Mutating a helical minibinder against a Marinobacter Xre/MbcA/ParS-like protein

The starting design is a 65-residue, three-helix minibinder set against a largely helical surface of the antitoxin Xre/MbcA/ParS-like toxin-binding domain-containing protein from Marinobacter.

Target: MSSESTDRTLTQNDQIGLRTVIRIMDKWGLDTACQAQLIHVDSETLSSPQSLPCFNNEQRSRVSYLLNIHASLRDLFQNPENQYGFMSAVNHNPPFYGQSPLDLILSGEPSALKEVFYHLERVKYGQ

Starting design: MKNLYEELVRLFEELGEAVEKEDLESALEVLKEIMEVARKNFEDLEDIIEEIYAAGMSIIGKAAN

Here is the predicted structure of the unmutated complex.
């Protein structure tokens, strides 16, 4: 953890994580401003992920939830159209109550990402 | 549920540990596991798959002189 080699590995992991969620959010249809809002990075970092030294705790938490949401969607749906399309579709179940998952996660609610992830996990395991 | 980011970070840490021990067989097994996780989750994101593989091979290559 404290070695220089370990530190560079964490930086590389966070930079790859950032690129990955950018690609996922692009497929969800989020523009740059929405992406920046969602993961708490500035536009410069979105444009140049290699400039990221590492995530702070909030950024890492948000990226982790986005990746988990993506992974859960891949477990629930067999084709990418349904996997990515879930996020923009109006959903009447809690916690969405008639808004899309994207609407919820962009609402500014602090727990929105967690609520979406746990909803998907509940559906996956039959709750 | 597994935390995908933590799983990948941990696997990259395991890869580095195997390389530090000069245990190439273990390092290659860990890389194989990394790539299985990556393909399961990012199959349609080929550039991400390539980056993950390059990162893993870079770690292994640092042990080579």
């Amino acid at each position: 953890m404290s070695s220089e080699s370990t530190d560079r590995t964490l930086t590389q992991n966070d930079q790859i994580g950032l690129r990955t969620v950018i690609r996922i959010m692009d497929k969800w249809g989020l523009d740059t401003a929405c992406q920046a809002q969602l993961i708490h990075v500035d536009s410069e970092t979105l444009s140049s992920p290699q400039s990221l030294p590492c995530f702070n705790n909030e950024q890492r938490s948000r990226v982790s939830y986005l990746l988990n949401i993506h992974a859960s969607l891949r477990d629930l749906f067999q084709n990418p159209e349904n996997q990515y399309g879930f996020m923009s579709a109006v959903n009447h179940n809690p916690p969405f109550y008639g808004q899309s998952p994207l609407d919820l996660i962009l609402s500014g609610e602090p727990s929105a990402l967690k609520e979406v992830f746990y909803h998907l996990e509940r559906v996956k395991y039959g709750q | 549920m597994k935390n995908l980011y933590e799983e990948l970070v941990r696997l990259f840490e395991e890869l580095g540990e195997a390389v530090e021990k000069e245990d190439l067989e273990s390092a290659l097994e860990v890389l194989k596991e990394i790539m299985e996780v990556a393909r399961k989750n990012f199959e349609d994101l080929e550039d991400i798959i390539e980056e993950i593989y390059a990162a893993g091979m870079s770690i292994i290559g640092k042990a080579a002189n």

On the binder's first helix, L4 and Y5 lie against target L67, while Y5, V9 and F12 surround target N13. At the end of the second helix, binder F42 rests on target T20, L67 and H70. In the following loop, binder E43 and D44 form salt bridges with target R74, and the third helix runs along target R19, T20 and R23.

All structures here are models, and every effect on binding is computed rather than measured. Each variant is built from, and compared with, the best design so far, called the incumbent. Mutations always refer to the binder.

1. Y5L+K32R+N41Q. Y5 packs against target N13, R60, S64 and L67 and hydrogen-bonds to N13 and D14. On the second helix, K32 has no lasting contact, and the N41 backbone bonds to target H70 and R74. Predicted affinity is much lower. No reliable pose emerges, so there are no new contacts to inspect, and the loss cannot be assigned to one mutation.

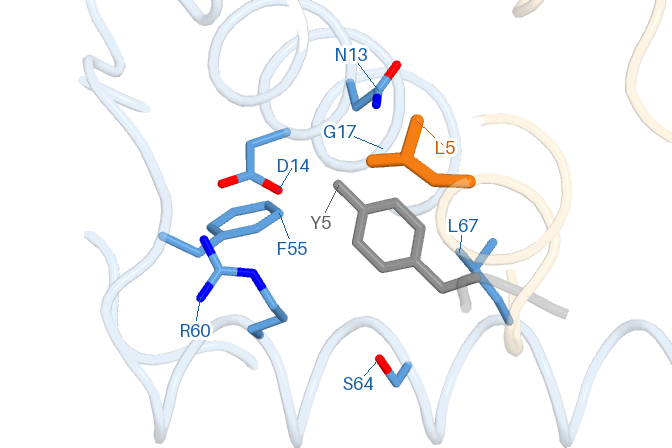
Y5L laid onto the earlier pose near target N13, D14, R60 and L67, with the old side chain gray, the new one orange and target residues blue. The close-ups each come from a single predicted structure, whose polar contacts are dashed; only those that persist from model to model count as bonds in the text.

2. Y5H+K40R+L45N. Besides Y5, this changes K40, whose backbone bonds to target R74, and loop residue L45, which lies against target R23 and K27. The variant is predicted to be strongly deleterious. Its placement is uncertain, but putting polar groups at two packing positions is a plausible cause.

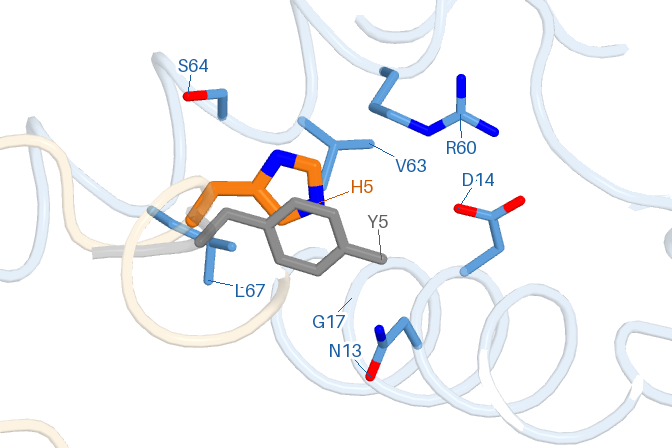
Y5H among target N13, D14, R60, S64 and L67.

3. N3G+G16L+S26G. N3 grazes target S64 and N68, while G16 in the first helix and S26 in the second make no steady contact. The modelled interface improves, and this variant becomes the incumbent. L16 packs on target M1 and S5, and binder E17 and E20 also reach that methionine. Binder E6 gains a hydrogen bond to target S64; G3 only brushes N68, and G26 stays out of contact. Leucine favors a helix more than glycine does and adds nonpolar surface, making G16L the likeliest contributor, though it is not isolated.

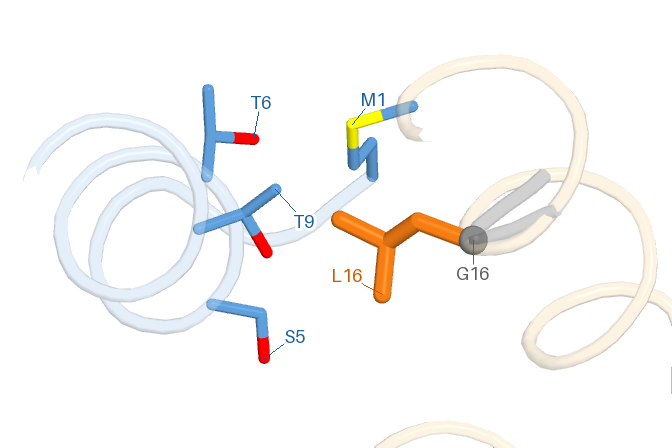
G16L beside target M1, S5, T6 and T9.

4. L4T+E6L. L4 packs on target L67 and bonds to N68 through its backbone, and E6 bonds to target S64. The modelled interface deteriorates sharply, leaving no dependable pose. Threonine offers less nonpolar surface, and leucine cannot make the glutamate's hydrogen bond, so either could be responsible.

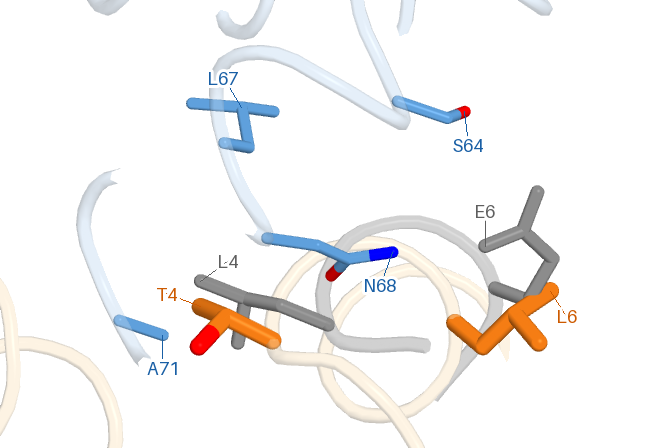
L4T and E6L near target S64, L67, N68 and A71.

5. M1Q+N41Y+L45Q. Binder M1 rests on target Y65 and F117, N41 bonds to target H70 and R74, and L45 covers R23 and K27. Predicted affinity falls steeply. The model cannot place this binder with confidence. Two nonpolar contacts become amides while a bulky ring enters the end of the second helix, and their effects cannot be separated.

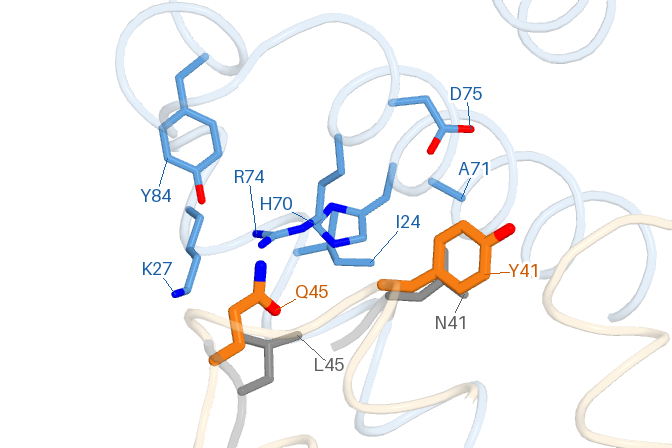
N41Y and L45Q with target K27, H70, R74 and Y84.

6. Y5F+V9A+E20S. Y5 holds its site between target N13 and L67, V9 lightly touches N13, and E20 bonds to the backbone of target M1 and S2. The combination is predicted to be neutral, and the incumbent stays. F5 loses the hydrogen bonds but keeps the packing, also reaching target G17, F55 and V63. A9 still grazes N13, while binder S20 and E17 let go of the target. Filling the site at position 5 appears to matter more than the tyrosine hydroxyl.

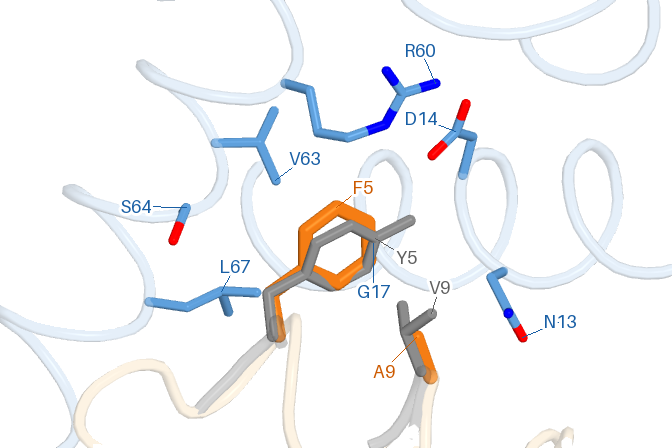
Y5F and V9A near target N13, G17, V63 and L67.

7. E13L+E22K. E13, in the first helix, just reaches target M1, and loop residue E22 has no steady partner. Predicted affinity is higher, so this is the new incumbent. L13 packs on target L10, while K22 remains out of contact. Replacing a charge with a leucine opposite another leucine probably explains the gain, although an indirect effect of K22 is possible.

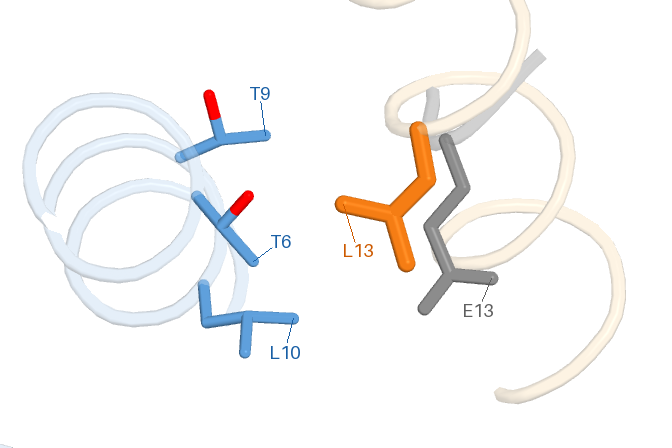
E13L facing target T6, T9 and L10.

8. L4H+K62Y. L4 sits on target L67, and K62, in the third helix, lies near the like charge of target R8. The pair is predicted to be strongly deleterious. H4 keeps the backbone bond to target N68 but packs on A71 instead of L67, and binder Y5 loses contacts with N13, D14 and R60. Y62 packs on R8. The disturbance next to position 4 suggests that its leucine helps seat the first helix.

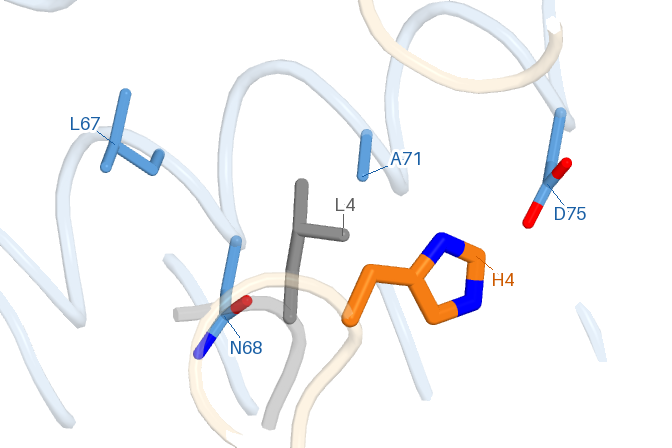
L4H near target L67, N68, A71 and D75.

9. R10Q+E20K+K62L. R10 has no steady contact, E20 engages target M1 and S2, and K62 is close to target R8. Predicted affinity is essentially unchanged, and the incumbent is kept. K20 retains a bond to the S2 backbone, Q10 and L62 make no lasting contact, and binder L16 shifts from target M1 to T6. Removing the like charge brings no evident benefit, suggesting that it costs little.

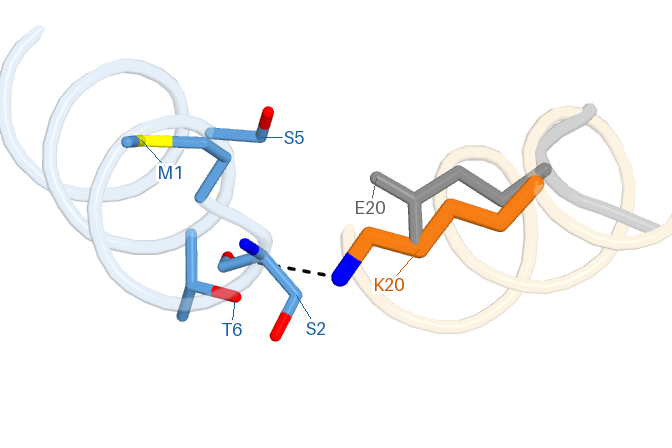
E20K beside target M1, S2, S5 and T6.

10. Y5L+V9A+E29R. Y5 and V9 both pack on target N13, with Y5 extending to R60, S64 and L67; E29 makes no steady contact. The modelled interface is about as good as before, so the incumbent stands. L5 still packs on R60, S64 and L67, and both L5 and A9 form backbone hydrogen bonds with N13. Binder F12 and I52 now meet target I16, while R29 stays free. Leucine can evidently serve at position 5 here, so the loss in variant 1 may come from its other mutations or its different background.

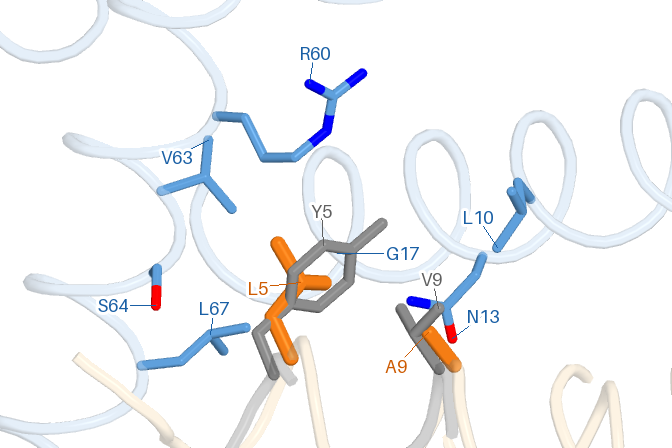
Y5L and V9A with target N13, R60, S64 and L67.

11. K2T+D44N+A55P. K2 has no steady partner, D44 pairs with target R74 and bonds to Y84, and A55 packs on target Q12. Predicted affinity drops greatly, and no convincing pose remains. Asparagine removes the charge needed for a salt bridge, and proline tends to break a helix such as the third, so there are at least two plausible causes.

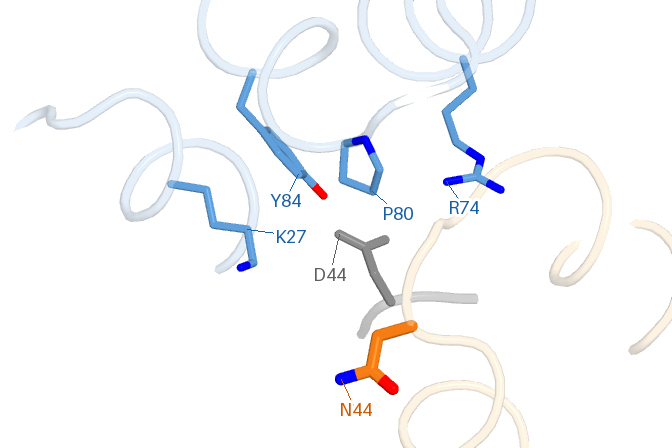
D44N laid onto the earlier pose near target K27, R74, P80 and Y84.

12. L4F+Y5A+L16P. L4 and Y5 share target L67, and L16 lies on target M1 and S5. The modelled interface deteriorates. F4 keeps L67 and adds A71, but A5 no longer reaches N13, D14 or R60, and P16 only skims S5 and T9. Binder N41 and D44 lose their bonds to target R74, while K40 gains a salt bridge with D75. An underfilled site at position 5 and a proline in the first helix could both shift the binder.

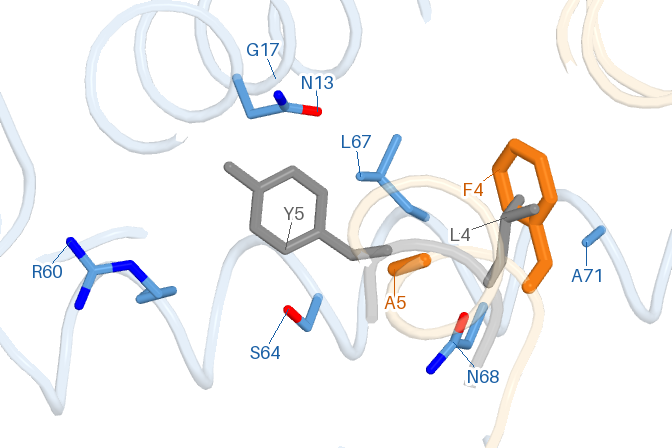
Y5A and L4F near target N13, R60, L67 and A71.

13. L13M+E43D. L13 packs on target L10, and E43 forms a salt bridge with target R74. These mutations are predicted to be neutral and are not carried forward. M13 covers both T9 and L10, and D43 keeps the salt bridge. Each replacement preserves the original chemistry, which probably explains the tolerance.

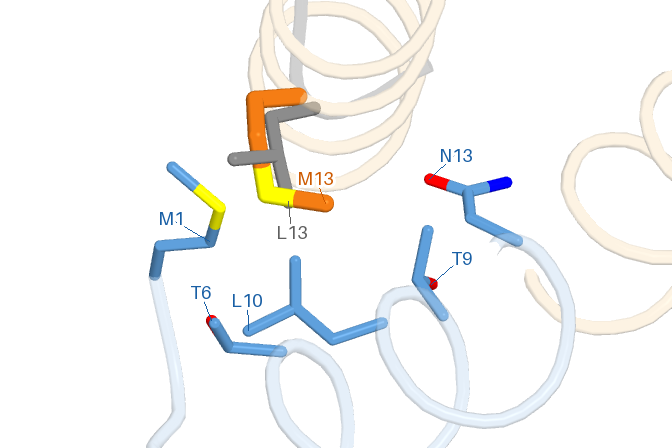
L13M beside target T9, L10 and N13.

14. E20K+E51L. E20 contacts target M1 and S2, and E51, in the third helix, pairs with target R19. Predicted affinity holds about level, leaving the incumbent in place. K20 bonds to target S5, and L51 packs on target I16 and R19. The new packing may offset the lost salt bridge, and position 20 again accepts a reversed charge.

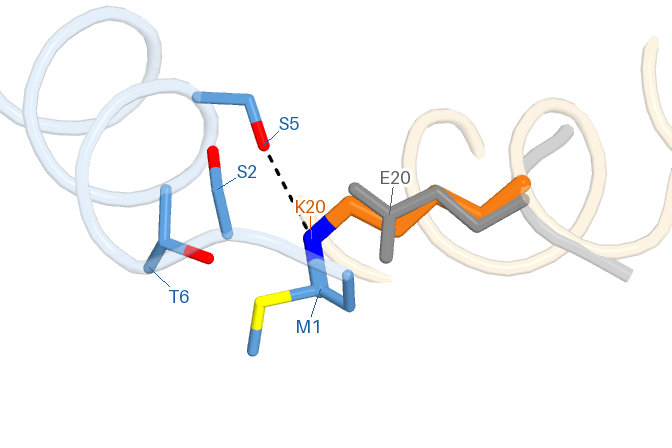
E20K near target M1, S2, S5 and T6.

15. L13F+L45N. L13 rests on target L10, and L45 on target R23 and K27. The modelled interface deteriorates severely. F13 spreads over target M1, T6, T9 and L10, and N45 trades packing for hydrogen bonds to K27 and Y84. Binder Y5 loses its packing on N13, and I48 its packing on R19. The larger ring may displace the helix, or the loop may need leucine against the hydrocarbon stems of R23 and K27. The latter fits variants 2 and 5 as well, though none isolates position 45.

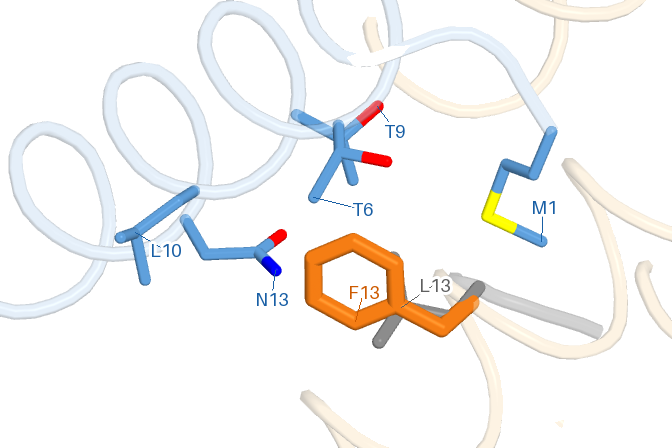
L13F against target M1, T6, T9 and L10.

16. F12Q+K40Q+I48H. F12 packs on target N13, the K40 backbone bonds to target R74, and I48 lies across target R19, T20 and R23. This set is predicted to be highly deleterious. No trustworthy pose is found, plausibly because nonpolar packing is weakened on both the first and third helices.

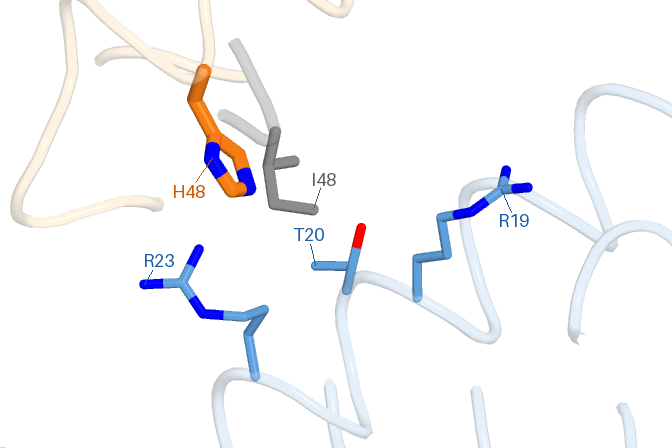
I48H laid onto the earlier pose beside target R19, T20 and R23.

The best design is variant 7, which carries N3G+E13L+G16L+E22K+S26G and has a confidently modelled interface and higher predicted affinity than the start.

Final design: MKGLYEELVRLFLELLEAVEKKDLEGALEVLKEIMEVARKNFEDLEDIIEEIYAAGMSIIGKAAN

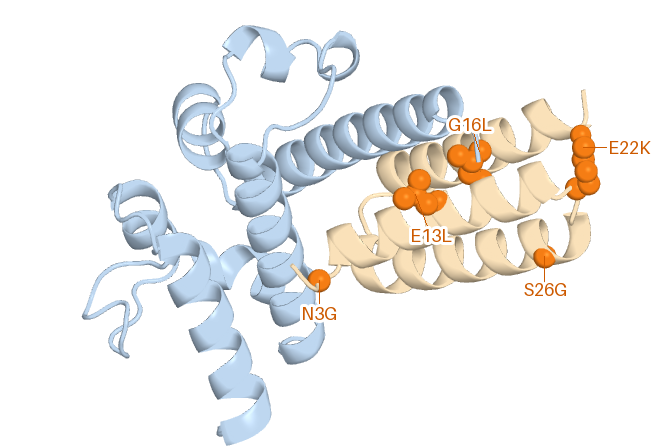
The final complex, with the target pale blue, the binder pale orange and side chains that differ from the start as orange spheres.

For this target, the predictions favor nonpolar packing that extends along the binder's first helix. That means leucine at position 4 against target L67, a sizable side chain at 5 (tyrosine, phenylalanine or, in one background, leucine), leucine or methionine at 13 against target L10, and leucine at 16 near the target's N-terminus. They also favor keeping binder F12, L45 and I48 nonpolar, and keeping acidic residues at 43 and 44 opposite target R74. Binder F42 and the salt bridge from D47 to target R23 persist but are untested. Position 9 accepts alanine, 20 serine or lysine, and 51 leucine.

The predictions argue against polar replacements at binder 4, 12, 45 and 48, alanine or histidine at 5, proline within a helix, and changes at 40 and 41 where the backbone meets target H70 and R74. Every variant has several mutations, so these preferences are inferred from combinations.